The surface this nanobody covers on ribosomal RNA small subunit methyltransferase G is mostly helical. One helix presents a tyrosine and a histidine among charged side chains, and beside it lie the acidic end of another helix and some loop residues.

The target's sequence is: MTDSVQDTPAEDTLGEVQVEPEPDGLADVFDTSAGQMRYYADLLAHEGLEQGLLGPREAGRIWSRHILNCWVLSQLLPEGVQVADVGSGAGLPGLVLAIGRPDLSLTLIESMARRCEWLQFCIEELGLDNVRIRNARAEDIRGKQTFSYLTARAVGNLSTLLGWTAPLVKKQGTLLFLKGASVESEIAKAKGNYVFVKQKVSLPEVLTISTPLTREPTRVVRLMKK

The starting nanobody is: QVQLVESGGGLVQAGGSLRLSCAASGFILRIDATYWYRQAPGKEREWVAAITTAGGRTRYADSVKGRFTISRDNAKNTVYLQMNSLKPEDTAVYYCNVLARVGGKSATEYWGQGTQVTVSA

The two are predicted to dock like this:
């Protein structure tokens, strides 16, 4: 069983995945949350990889591309606020924020039951008490609950993301999206299709933010609900 | 109230072995993860090895793979670092770091005070 199927032998699968080492000075950034953040990184690199929540190349970038990239959002969240994280997936950015900002109250909105099981497993393993999971599509929450802050790390276009998320945000509330290099073209397209007007949100700000441990700044799109 | 006590350090010749212990005392509901770090004079503290509860996984820094083994005795609330084939560059103060639950759900990070390992040529 194990030998031939060990597949198994699977020479490439048997520990040849390179896990990004923890950056120097983790405690300077995360203080009392550093131990939990380290354990979350371990969970992502091992259990998360095994369950397909990340690809093998992402294990080599857990800190630089995922955790520290998500952490920039903490600078934009007031103390003690309630935050919805839409499409939380592996827990990015929602669990990073919950770990590093224990003052926040996170609702992780995720439609796929298997991903919700993963998120619950992380919450239990990390001992988090400021997080709850809503197994639902964003569209199914519309009209039932709203939030003052909303985060997403989106794959896909801004117009579609706003359609899903803007209805979940209270008047004068804030949307924060982690976006890549194509963000300016996505904004132009959304403007040309009147998305900001339709969704009753401000024109977006594109913020370029870094933390002490990142080498490259992160692009954050910030909008206000009108 | 949790205290971590490292022991097992000392002076050893290159090629020799030492076993470090990190014993946790006080009331502990659960140990979630244990890490070993080391710090040589004039250098930053570096990670050496980890053992986590989820999946029972061990991990090692490349510089120690195949030579060091981390293990755990739950009955004694003790984690060990077996260090074989020691080299002079392994000379450092070794620290254990434990993520543990004392009460309720919340996990807290604890550090030991360190134990000196000196490997002579």
């Amino acid at each position: 069983m194990t030998d031939s199927v060990q597949d198994t032998p699977a020479e490439d699968t048997l520990g040849e995945v390179q896990v990004e080492p923890e950056p120097d000075g983790l405690a300077d950034v995360f203080d009392t949350s550093a131990g939990q953040m380290r354990y979350y990184a371990d969970l992502l690199a091992h259990e998360g990889l095994e369950q397909g929540l990340l690809g093998p190349r992402e294990a080599g970038r857990i800190w630089s591309r995922h955790i520290l990239n998500c952490w920039v959002l903490s600078q934009l969240l007031p103390e003690g606020v309630q935050v919805a994280d839409v499409g939380s997936g592996a827990g990015l950015p929602g669990l990073v924020l919950a770990i590093g900002r224990p003052d926040l109250s996170l609702t992780l909105i995720e439609s796929m039951a298997r991903r919700c099981e993963w998120l619950q497993f992380c919450i239990e393993e990390l001992g988090l008490d400021n997080v709850r999971i809503r197994n639902a599509r964003a569209e199914d929450i519309r009209g039932k609950q709203t939030f003052s802050y909303l985060t997403a790390r989106a794959v896909g276009n801004l117009s579609t993301l706003l359609g899903w998320t803007a209805p979940l945000v209270k008047k004068q509330g804030t949307l924060l999206f982690l976006k890549g290099a194509s963000v300016e073209s996505e904004i132009a397209k959304a403007k040309g299709n009147y998305v900001f007007v339709k969704q009753k949100v401000s024109l977006p700000e594109v913020l370029t933010i870094s933390t002490p441990l990142t080498r490259e700044p992160t692009r954050v799109v910030r909008l206000m609900k009108k | 109230q949790v205290q971590l006590v490292e022991s097992g350090g000392g002076l050893v010749q290159a090629g020799g072995s030492l076993r470090l212990s990190c014993a946790a005392s006080g009331f502990i509901l659960r140990i979630d993860a244990t890490y070993w770090y080391r710090q040589a004079p004039g250098k930053e503290r570096e990670w050496v090895a980890a053992i986590t509860t989820a999946g029972g996984r061990t991990r090692y820094a490349d510089s120690v793979k195949g030579r060091f083994t981390i293990s755990r005795d739950n009955a004694k609330n003790t984690v060990y670092l077996q260090m074989n084939s020691l080299k002079p560059e392994d000379t450092a103060v070794y620290y254990c770091n434990v993520l543990a639950r004392v009460g309720g759900k919340s996990a807290t990070e604890y550090w030991g005070q360190g134990t000196q390992v000196t490997v002579s040529a």

Residues are numbered sequentially along each chain, not by an antibody scheme. Every structure and outcome here is a computed prediction that no experiment has verified. Each mutant is built on and compared with the parent, the best design so far.

## A54S in CDR2

The binder's A54 hydrogen-bonds to the target's Y39 through its backbone. What happens when A54S adds a hydroxyl? The mutant scores below the parent and is dropped. It has no reliable modelled pose, so contacts cannot explain the loss.

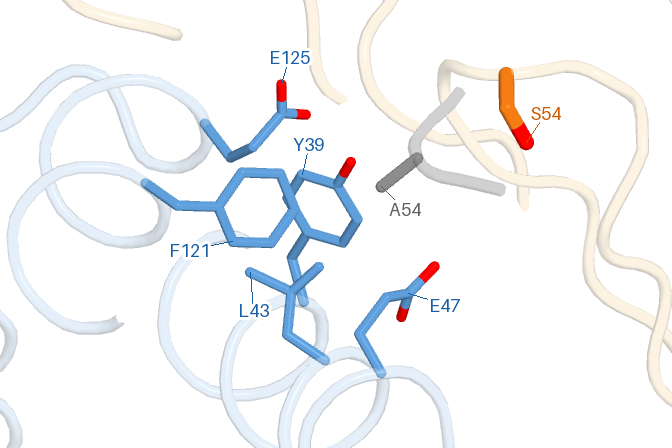
A54S is overlaid on the parent's pose near target Y39, L43 and E47, with the old side chain gray, the new one orange and target residues blue. In every panel, a dashed line is a polar contact in that particular model; the text goes by what most predictions agree on, which may be fewer bonds.

## L99N in CDR3

The binder's L99 lies against target G35, Q36 and Y39. How does L99N, similar in size but polar, compare? It is predicted to destabilize the complex severely, so leucine stays. No dependable pose emerges, but burying an amide without hydrogen-bond partners is a plausible cost.

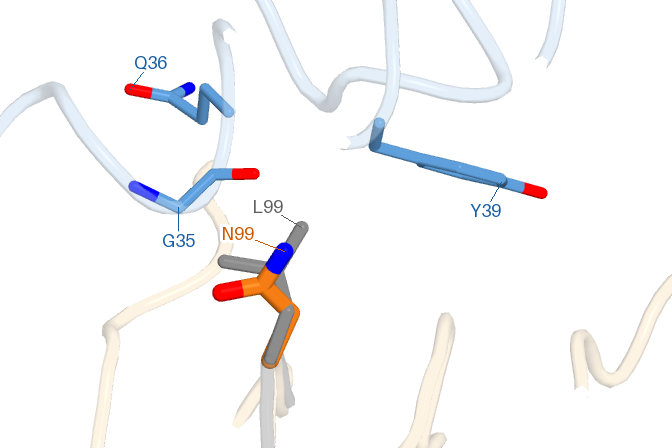
L99N is overlaid on the parent's pose beside target G35, Q36 and Y39.

## R59K in CDR2

The binder's R59 forms a salt bridge with target D42 and touches H46. What comes of R59K, which keeps the charge? Expected affinity falls sharply, and arginine is retained. The mutant's placement is uncertain; perhaps lysine lacks the reach or flat, branched tip this site needs.

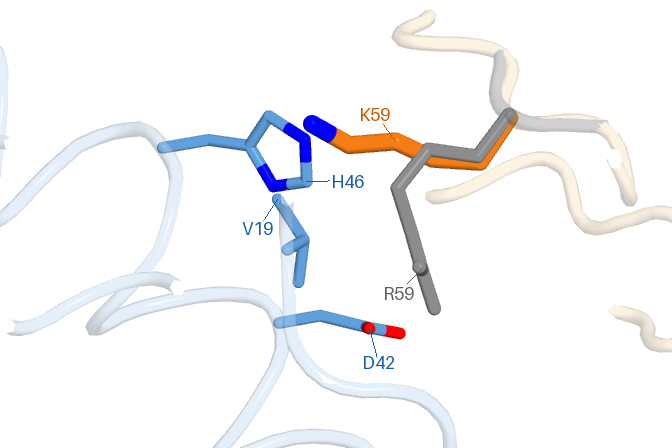
R59K is overlaid on the parent's pose near target V19, D42 and H46.

## D32L in CDR1

The binder's D32 rests against target Y39. What if D32L swaps the acid for a hydrocarbon? This mutant scores above the parent and replaces it.

Leucine keeps the Y39 contact, and probably suits an aromatic ring in acidic surroundings better than a negative charge does. Elsewhere, binder A107 gains a backbone-to-backbone hydrogen bond with target G127, while binder R101 loses its bond to the backbone of target E125.

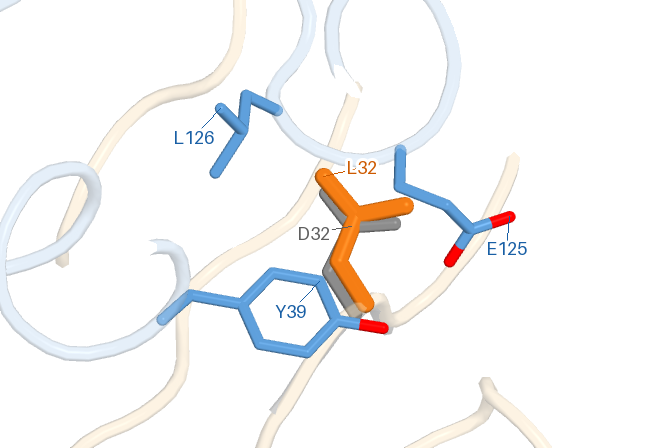
D32L is shown with target Y39, E125 and L126.

## L99F in CDR3

How does a ring, introduced by L99F, fare where leucine meets target G35, Q36 and Y39? It scores far below the parent and is discarded. With no trustworthy pose to inspect, crowding against the helix is only a guess.

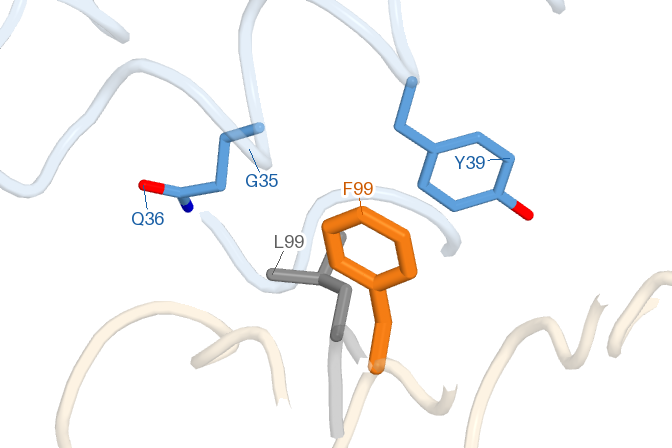
L99F is shown with target G35, Q36 and Y39.

## Y35L in CDR1

The binder's Y35 leans on target R38 and hydrogen-bonds to D42. What does Y35L do here? It is expected to reduce affinity greatly, so tyrosine remains. The pose is unresolved, but leucine cannot make that hydrogen bond and offers arginine no flat face, and either could matter.

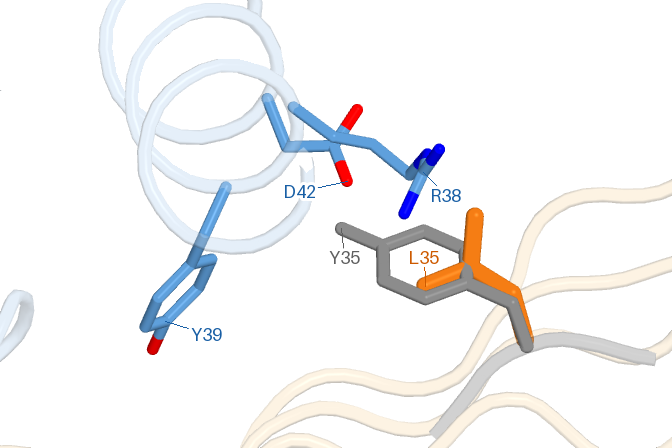
Y35L is overlaid on the parent's pose by target R38, Y39 and D42.

## T52I in CDR2

The binder's T52 touches target Y39. What follows when T52I keeps the branched shape but trades the hydroxyl for more carbon? The mutation is predicted to stabilize the complex greatly, and it joins D32L in the parent.

Isoleucine reaches both Y39 and D42, likely filling the space along the helix more fully. Binder A107 also trades its bond with target G127 for backbone hydrogen bonds to Q36 and L126, and settles against L126, so some of the gain may arise there.

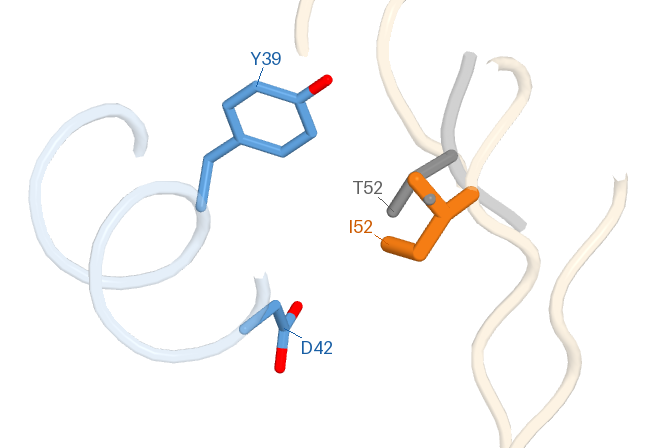
T52I is shown with target Y39 and D42.

## R57Y in CDR2

The binder's R57 contacts target H46 and forms salt bridges with E47 and E50. What is the effect of R57Y? It is expected to enhance affinity and is carried forward.

Tyrosine keeps the H46 contact, although the salt bridges vanish and binder R59 no longer touches that histidine. A ring may simply partner H46 better, and exposed salt bridges often contribute little because water competes for the charges.

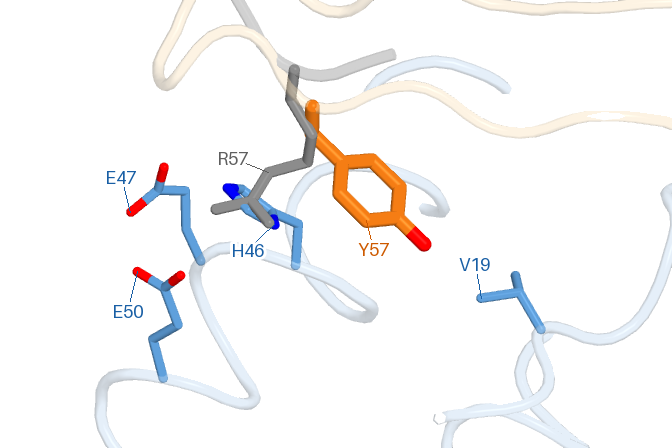
R57Y is shown with target H46, E47 and E50.

## L99F in a new context

With I52 and Y57 now in the binder, how does L99F fare at leucine's spot against target G35, Q36 and Y39? It scores below the parent, less drastically than before, and is again dropped.

This time the ring is modelled against the same residues. Binder W47 gains contact with target P21, and binder R101 regains its bond to E125. However, the binder's L32, I52 and A107 lose their respective links to target E125, Y39 and Q36, suggesting that the extra bulk displaces its neighbours.

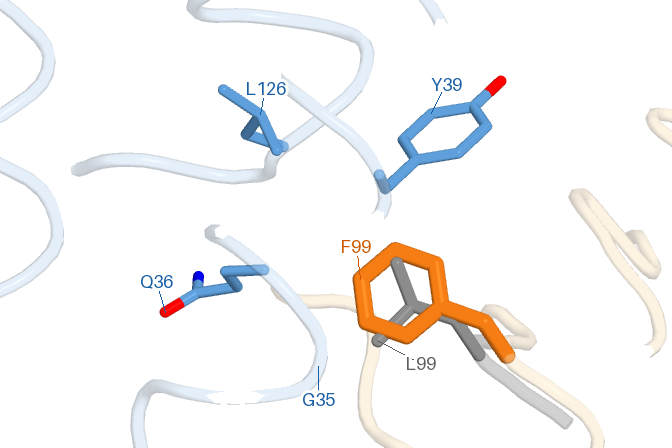
L99F is shown with target G35, Q36, Y39 and L126.

## G55V in CDR2

The binder's G55 only grazes target H46 and E47. Does adding a side chain with G55V matter? The mutant scores about level with the parent, which keeps its glycine. Valine does sit against both residues, so added contact alone seems not to guarantee a gain.

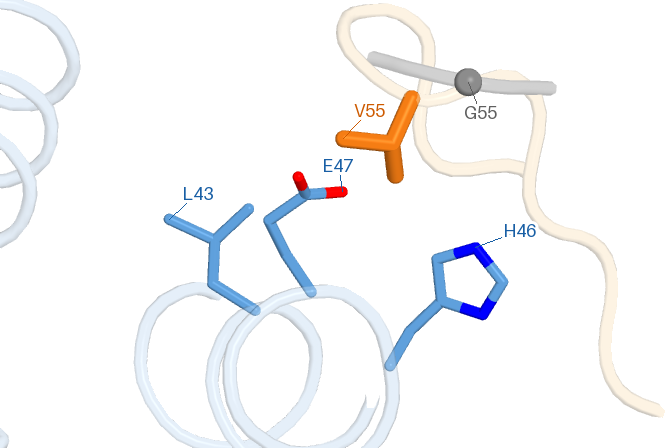
G55V is shown with target L43, H46 and E47.

## Y57E in CDR2

The binder's Y57 lies against target H46. What if Y57E offers the histidine an acid? Predicted affinity drops steeply, and tyrosine stays. Glutamate still touches H46, but its charge is probably unwelcome near target E47 and E50, a problem neither arginine nor tyrosine has.

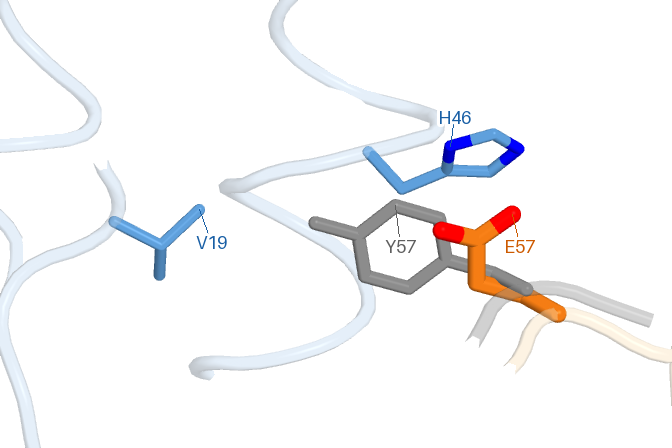
Y57E is shown with target V19 and H46.

## R101V in CDR3

The binder's R101 hydrogen-bonds to the backbone of target E124 and rests on L126. How does the shorter, nonpolar R101V compare? It is predicted to destabilize the complex badly and is not kept.

Valine makes no lasting contact with the target, apparently lacking the reach. Binder L32 also parts from target E125, and binder A107 loses its bond to Q36.

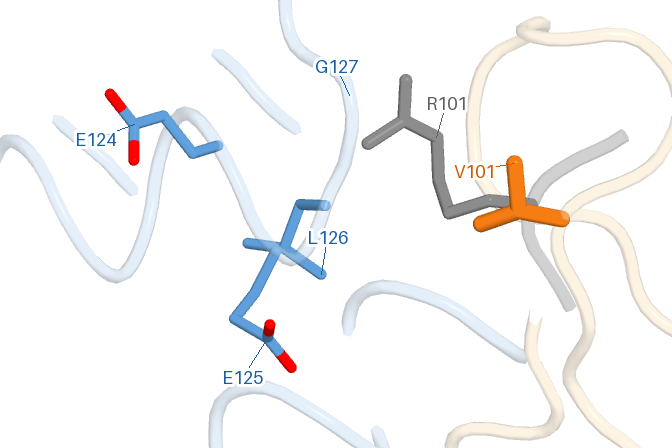
R101V is shown with target E124, E125, L126 and G127.

## L99Y in CDR3

What does L99Y, a ring with a hydroxyl, make of leucine's place against target G35, Q36 and Y39? The mutant scores far below the parent and is set aside.

Tyrosine keeps those contacts, and binder R101 recovers its bond to target E125. Yet the binder's L32, I52 and A107 lose the same links as with phenylalanine, again pointing to excess bulk.

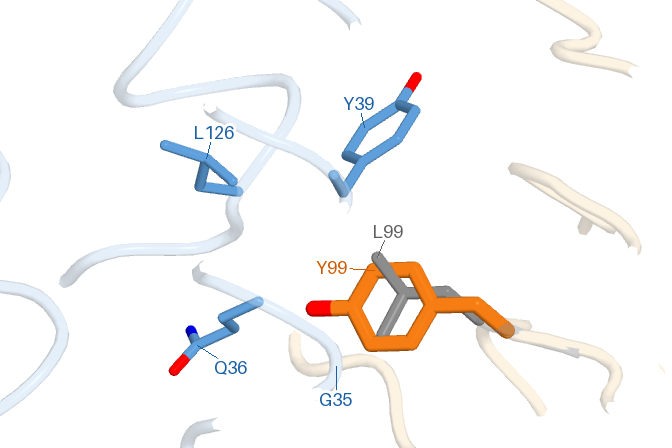
L99Y is shown with target G35, Q36, Y39 and L126.

## Y35K in CDR1

Y35K puts a positive charge where the binder's tyrosine touches target R38 and bonds to D42. How does it fare? A large loss of affinity is expected, so the parent stands. No clear pose emerges; lysine could in principle pair with D42, but it lacks the ring and may be repelled by R38.

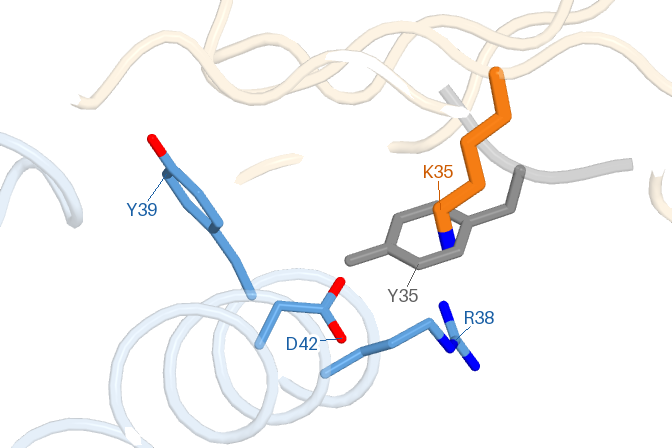
Y35K is overlaid on the parent's pose by target R38, Y39 and D42.

## What the target wants

The best design carries D32L, T52I and R57Y. It scores far above the start, and its interface is predicted with confidence.

Its sequence is: QVQLVESGGGLVQAGGSLRLSCAASGFILRILATYWYRQAPGKEREWVAAIITAGGYTRYADSVKGRFTISRDNAKNTVYLQMNSLKPEDTAVYYCNVLARVGGKSATEYWGQGTQVTVSA

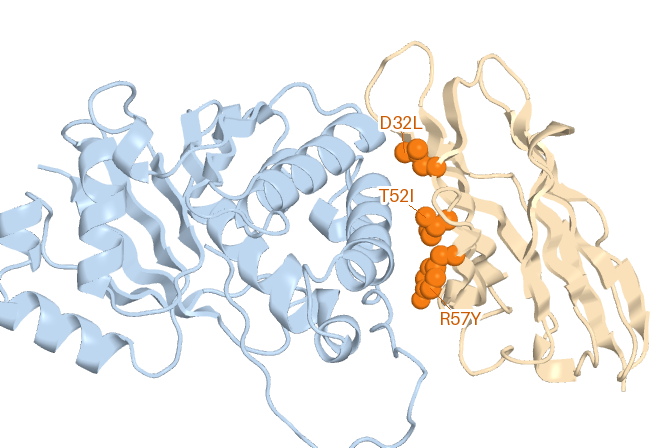
The final complex is shown with the target pale blue, the binder pale orange and the side chains changed by D32L, T52I and R57Y as orange spheres.

The predictions favor medium-sized aliphatic side chains around target Y39: leucine at binder position 32, isoleucine at 52 and leucine at 99, where both an amide and larger rings fare worse. Beside target H46, they prefer tyrosine at binder position 57 to either charge tried, especially the acid.

They also favor keeping the binder's specific polar contacts: Y35 against target R38 and D42, R59 paired with D42, and R101 reaching the backbone of E124. Avoid shortening these side chains, even when the charge is preserved, and avoid serine at binder position 54. Valine at 55 is tolerated, but brings no predicted benefit.